# Binder design against a Plectus sambesii C-type lectin domain-containing protein

Target sequence: MISYFTHFFVIYFVVSSTDAIETSLPNCCPSGWSMIPKGTKCLYFSSKQLSWFDAARYCKKFDAQLASVHSDRESETIKRLTPNELLNTGIWLGGVTTNPAYGAKQDWYWFDLTPFNYDNFGNDEPSNSKTSCTDRGLPDTSQSCLQIMNIRNFGMNWDDECCSEKRPFICEKRPSLYDCTGGK

Starting binder: DDDDDDFDEEFAEKLKEEFRERIRAYLTKKFGKPPDKQSDELLERIMKLFPAFVKSANAAKKNGEVKSDQEILDTLVDMFANIVESLDEDDD

Predicted starting complex, target first:
């Protein structure tokens, strides 16, 4: 029967080809992006200084989001990959709070909807009350966006900041086969 | 600072309902069926973040980085559609 043989060969051929393709074709990051260990993320460090909203919009142009961070290993990787010219500045991450409150860590969320199950806030906690956004002439009324803040000798811990501040930022996307061929 | 949100409750509620409907339409098209429990849960996760985004977008509008409420809505819908595409491979 034709369908019996054709069906058998098609199933066999598809399974063999799919397995070989999946095991022999690595996923890649676009040019200018860095793949993190384990190959689960591509990161782009932009020196452009944009508000949090414009930084998120910029990342979207590359089918990416502002980066989320889920472990000390990822934090250490970001530290190693951060270009020297971005040290000693705030760097936008994809974190936001719906309820900015002095010293509160609850109600923080990642823009990419991954769980906010890890934090790297500085030891003193960001002081939302120390600097008012309006006192700096910004349209924000609270510090609702998440940045890495590298203060000398403290490393790259997290701080809350006025979303209208202009900062460099980190975009994140998934590695893909498309980027292995230079976008073809 | 009662006006720090720029007439925000009525403005936010108008954008919120239009945003919800556009995200619901996107999810229905993407999954090819009426909303189910998992799709409704994803929609509610997205809607939980909407107030924070509207505040950021309104600040961007006051800075001249965005020119209209329609641009804010289009941008938010596009950004969350992009996120939903990436989540299919990670976190359901």
């Amino acid at each position: 029967m034709i369908s019996y043989f054709t069906h058998f060969f098609v199933i066999y051929f598809v399974v063999s080809s799919t397995d070989a393709i999946e095991t022999s074709l690595p996923n890649c990051c676009p040019s200018g992006w860095s793949m993190i260990p384990k190959g689960t993320k591509c990161l782009y460090f932009s020196s452009k200084q944009l508000s949090w909203f414009d930084a998120a919009r910029y990342c979207k142009k590359f089918d990416a989001q502002l980066a989320s961070v889920h472990s000390d290993r990822e934090s250490e990787t970001i530290k190693r990959l951060t270009p020297n010219e971005l040290l000693n500045t705030g760097i936008w991450l994809g974190g936001v709070t719906t309820n900015p409150a002095y010293g509160a860590k609850q109600d923080w969320y990642w823009f990419d909807l991954t769980p906010f199950n890890y934090d790297n806030f500085g030891n003193d906690e960001p002081s939302n009350s120390k600097t008012s956004c309006t006192d700096r002439g910004l349209p924000d009324t609270s510090q609702s966006c998440l940045q890495i803040m590298n203060i000398r000798n403290f490393g790259m811990n997290w701080d809350d900041e006025c979303c209208s501040e202009k900062r460099p930022f980190i975009c994140e996307k998934r590695p893909s086969l498309y980027d292995c061929t230079g976008g073809k | 600072d009662d006006d720090d949100d720029d007439f925000d409750e009525e403005f936010a509620e108008k954008l919120k309902e239009e945003f919800r409907e556009r995200i619901r339409a996107y999810l229905t098209k993407k999954f090819g069926k009426p909303p189910d429990k998992q799709s409704d849960e994803l929609l509610e996760r997205i809607m939980k973040l909407f107030p924070a985004f509207v505040k950021s977008a309104n600040a961007a509008k006051k800075n001249g980085e965005v020119k209209s409420d329609q641009e804010i809505l289009d941008t938010l819908v596009d950004m969350f559609a992009n996120i939903v595409e990436s989540l299919d491979e990670d976190d359901d």

All structures and binding effects here are computed predictions; none are measured.

## The binder's helices and termini

K48R/E89Q/D91E appears, in this model, to leave the binder no better or worse at binding the target. Binder Arg48 rests on target Tyr109 as the lysine does. Gln89 gives up the salt bridge to target Arg174, which suggests that this pairing is dispensable, and position 91 has no lasting contact either way. The starting design remains the parent.

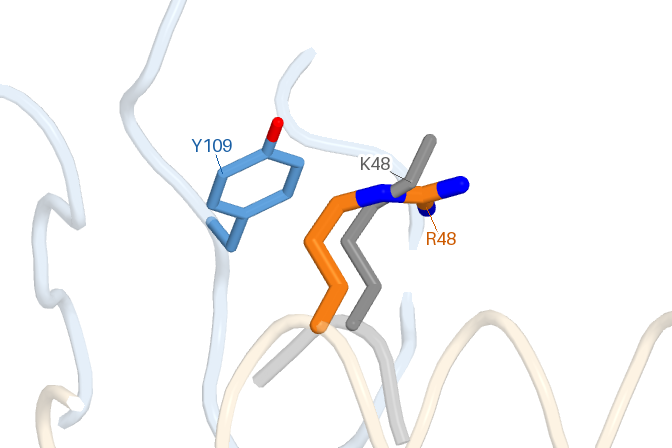
K48R beside target Tyr109, with the old side chain gray, the new one orange and the target blue. The close-ups each come from a single predicted structure, whose polar contacts are dashed; the description keeps to bonds found in a majority of the models.

Incorporating D4E is not expected to alter affinity. Binder Asp4, in the first helix, only grazes target Thr141, and the longer glutamate finds no stable partner. The change is not kept.

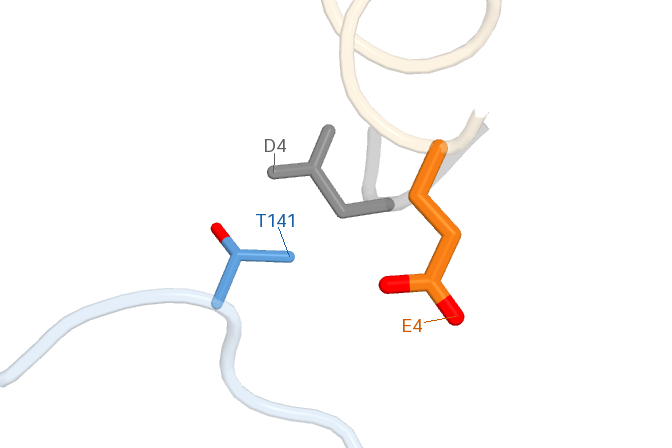
D4E with target Thr141.

For L49F/F80L/S86W, the prediction is a looser binder than the parent. In helix 2, Phe49 stays on target Tyr109 but trades Leu113 for Phe111. In helix 3, Leu80 loses the contact that phenylalanine makes with target Phe111, while Trp86 spreads over target Gln65, Glu172 and Arg174. The lost hydrophobic contacts may outweigh the new surface, though no change is tested alone. The candidate is dropped.

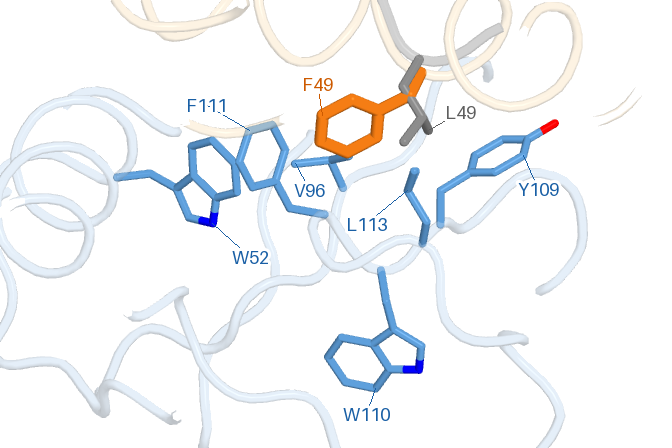
L49F among target Trp52, Val96, Tyr109, Trp110, Phe111 and Leu113.

The thing to know about D90E is that it leaves the modelled interaction essentially as it is. Binder Glu90, near the end of helix 3, keeps the salt bridge to target Arg174 and also lies against that residue. Either acid seems to serve, and the parent stands.

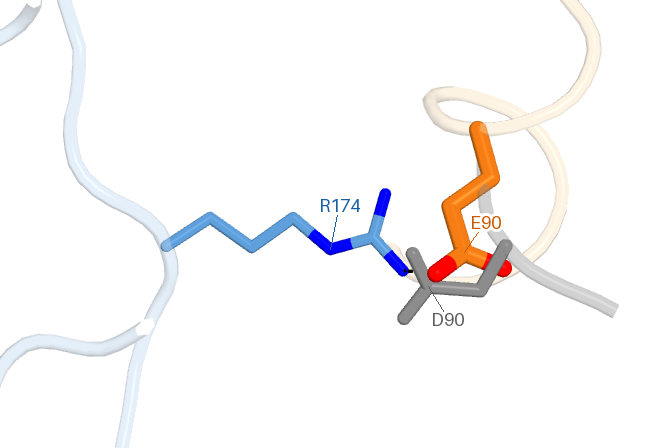
D90E with target Arg174.

## Around target Phe53 and the binder's loop

F53A/L76E/D90W may render the binder far less potent than the parent, according to the prediction. The binder's Phe53, in helix 2, sits against target Trp52 and Phe111, whereas alanine hardly reaches Phe111. Glu76 loses leucine's light touch on the target's own Phe53, and Trp90 exchanges the Arg174 salt bridge for contact with target Thr114. The whole pose shifts. Stripping nonpolar bulk from beside these aromatic rings is a plausible cause, but the changes cannot be separated. None is kept.

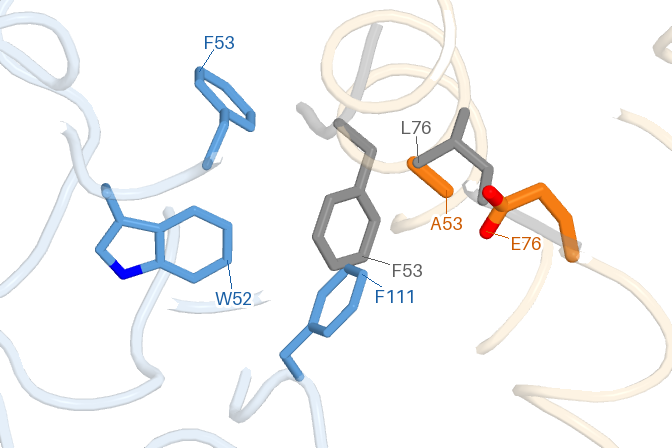
F53A and L76E near target Trp52, Phe53 and Phe111.

The predicted call for A60L is that binding is down. Binder Ala60, in helix 2, lies against target Phe53, and leucine reaches further, to Ser51 and Ser164. Meanwhile binder Glu65 loses its hydrogen bond to target Ser51 and its packing against Asp54, and binder Lys62 leaves target Pro139. The larger side chain probably crowds its neighbours out of position, so alanine stays.

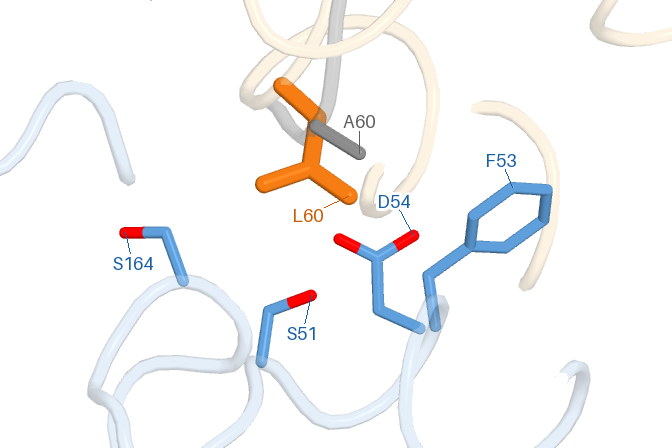
A60L with target Ser51, Phe53, Asp54 and Ser164.

In this model, L76P appears to leave the binder much worse at binding the target. Binder Leu76 only brushes target Phe53, and the loss of so light a contact hardly explains the result. Proline lacks a backbone amide hydrogen and probably distorts helix 3. Contacts do rearrange elsewhere, with binder Asn82 leaving target Lys60. The candidate is set aside.

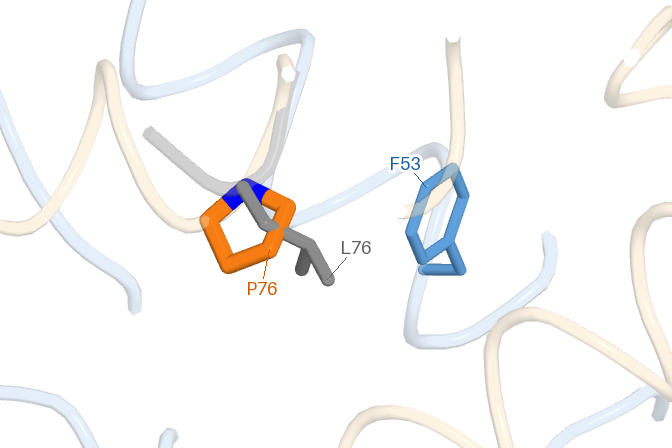
L76P beside target Phe53.

Incorporating A57D/E65S/D91Q is predicted to reduce affinity sharply, and the model cannot place this candidate reliably on the target. In the parent, binder Ala57 lies against target Phe53, a poor setting for a charge. Binder Glu65, in the loop between helices 2 and 3, hydrogen-bonds to target Ser51 and pairs with Lys166, a combination that short, neutral serine is unlikely to reproduce. Either change could be responsible, while position 91 has no regular contact to lose. The parent is unchanged.

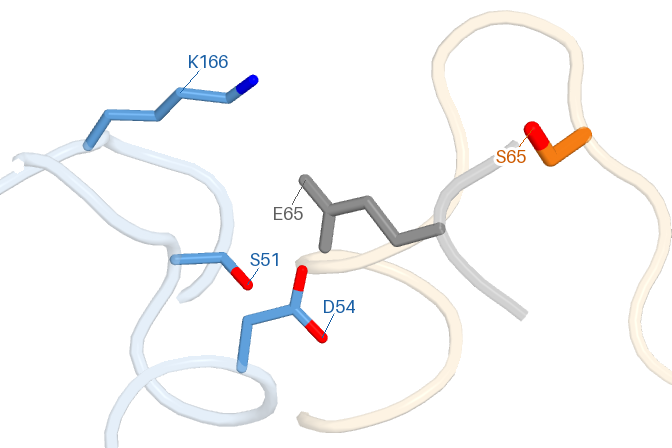
E65S, laid onto the parent's pose, with target Ser51, Asp54 and Lys166.

E65V is computed to give a far looser binder than the parent. Valine still touches target Asp54 and removes the like-charge pairing there. However, the hydrogen bond to target Ser51, the backbone hydrogen bond to Arg57 and the salt bridge to Lys166 all disappear. This single change suggests that the loop's polar contacts are worth much more than relief from that repulsion. Glu65 stays.

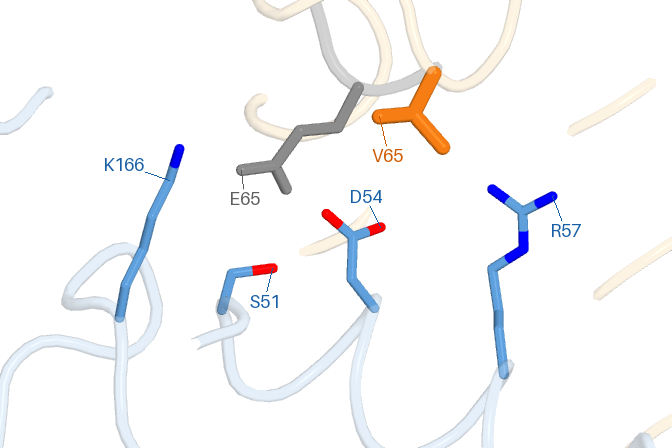
E65V with target Ser51, Asp54, Arg57 and Lys166.

## Around target Phe111 and the polar rim

The thing to know about R45K/L49I/M79L is that it strengthens the predicted interaction. Binder Lys45 loses arginine's hydrogen bond to the backbone of target Leu113, and Ile49 keeps target Tyr109 but lets go of Leu113. In helix 3, Leu79 meets target Ala56, Lys60 and Phe111, just as methionine does. The contacts do not explain the gain. Leucine may fill the same space with less flexibility, but no change can be credited individually. This candidate becomes the parent.

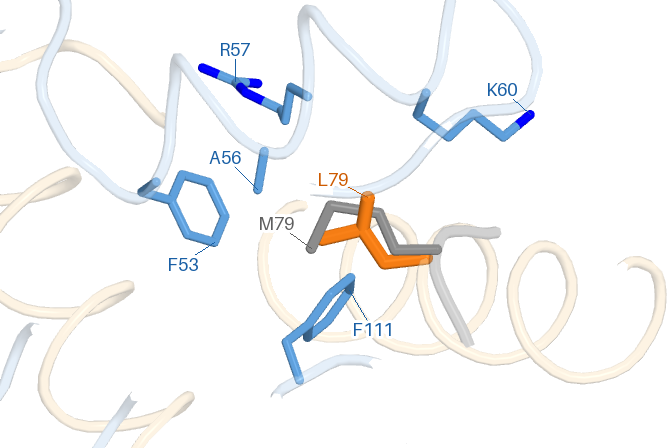
M79L among target Phe53, Ala56, Arg57, Lys60 and Phe111.

S56A/E65D/D90S may leave the binder about as potent as the new parent, by prediction. Binder Ala56 keeps the contact with target Cys163, and Ser90 gives up the Arg174 salt bridge. Asp65 loses the hydrogen bonds to target Ser51 and Arg57 but forms a salt bridge with Lys166, which Glu65 lacks in this parent's model. Set beside the valine result, this suggests that an acid at 65 matters more than any particular hydrogen bond. The changes are not carried forward.

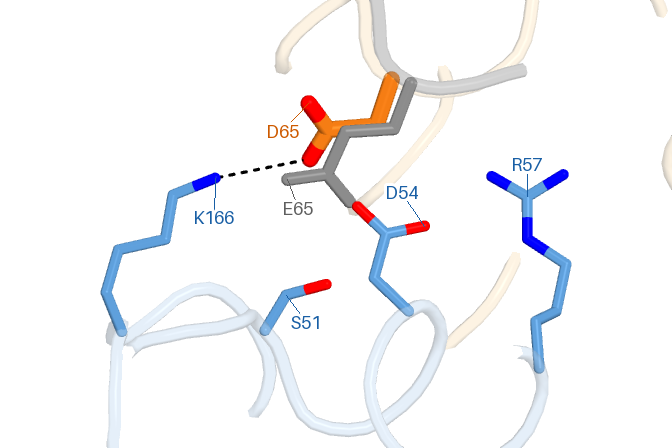
E65D with target Ser51, Asp54, Arg57 and Lys166.

The modelled call for A59F/N82L/E89D is that binding is steeply down. Binder Phe59 presses against target Pro139 and Asp140, which alanine only skims. Leu82, in helix 3, touches target Lys60, Asp63, Ala64 and Gln65 but cannot make asparagine's hydrogen bond to the Ala64 backbone. Position 89 stays marginal at target Arg174. Nonpolar bulk against these largely polar surfaces may be the cost, though the share of each change is unknown. The candidate is dropped.

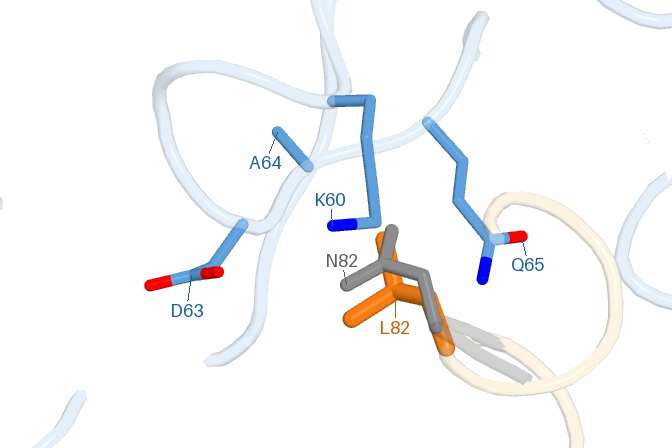
N82L with target Lys60, Asp63, Ala64 and Gln65.

In this model, F53I appears to leave the binder better at binding the target. Binder Ile53 meets the same target residues as phenylalanine: Trp52, Val96 and Phe111. In addition, binder Leu76 now settles against target Phe53. A more compact hydrophobic side chain may fill the pocket while letting helix 3 sit closer. This candidate is the new parent.

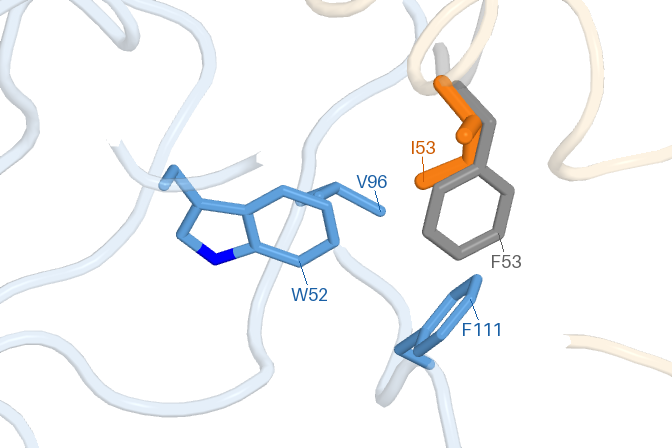
F53I against target Trp52, Val96 and Phe111.

Incorporating I83G is expected to reduce affinity. Binder Ile83, in helix 3, covers target Gln65, Phe111, Asp112 and Leu113, while glycine retains only a faint contact with Gln65. Binder Phe80 picks up target Leu113, but Glu89 loses its salt bridge to Arg174. Glycine probably both leaves a gap and loosens the helix, and Ile83 is retained.

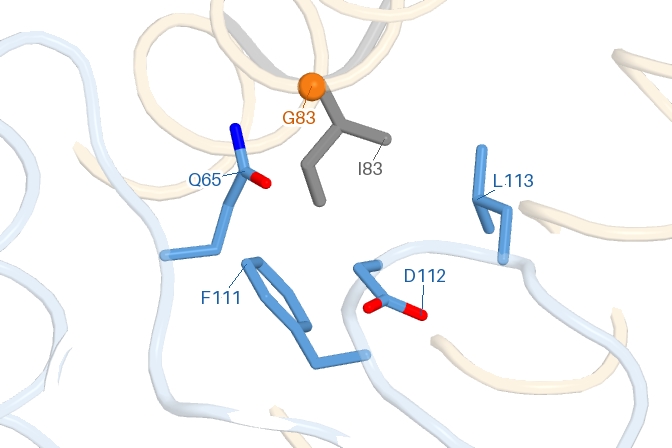
I83G with target Gln65, Phe111, Asp112 and Leu113.

For A52V/A81S/N82V, the model points to a looser binder than the parent. Binder Val52 touches target Val96 and Thr98 as alanine does, and position 81 stays off the interface. Val82, like leucine earlier, loses the hydrogen bond to the target's Ala64 backbone. Helix 2 and its end also lose contact with target Cys163 and Pro139. The missing hydrogen bond or extra bulk at 52 could account for the decline. These changes are not kept.

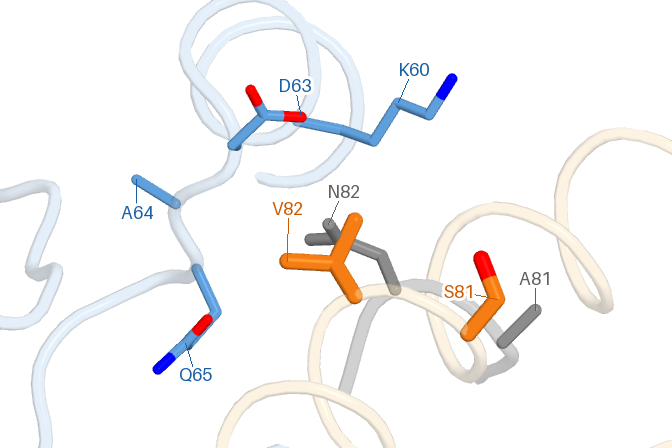
N82V and A81S, shown with target Lys60, Asp63, Ala64 and Gln65.

## The interface as a whole

The best design carries R45K/L49I/F53I/M79L. It is predicted to bind better than the start, and its interface is modelled with confidence.

Final binder: DDDDDDFDEEFAEKLKEEFRERIRAYLTKKFGKPPDKQSDELLEKIMKIFPAIVKSANAAKKNGEVKSDQEILDTLVDLFANIVESLDEDDD

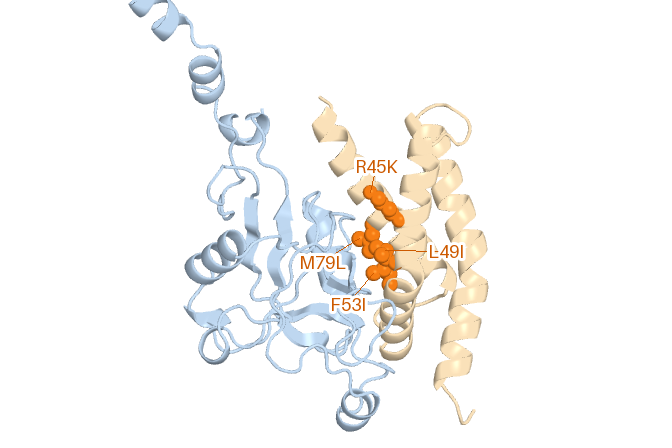
The final complex, with the target pale blue, the binder pale orange and the side chains that differ from the start as orange spheres.

The predictions favor medium-sized aliphatic side chains against the target's Trp52, Val96, Tyr109, Phe111 and Leu113. Single changes support isoleucine at binder positions 53 and 83, while Ile49 and Leu79 are supported only as part of a group. Phe80 adds contact with target Phe111. Against target Phe53, the models favor a small residue at binder position 60 and an intact helix at Leu76, and possibly a small, uncharged residue at 57.

At the polar rim, the predictions favor an acid at binder position 65, near target Ser51 and Lys166. Less certainly, they favor Asn82 for its hydrogen bond to the target's Ala64 backbone. Salt bridges from binder positions 89 and 90 to target Arg174 each seem optional. The models weigh against proline or glycine at the helix 3 sites tried, extra bulk at 60, and nonpolar replacements for the polar anchors, even where the larger residue touches more of the target.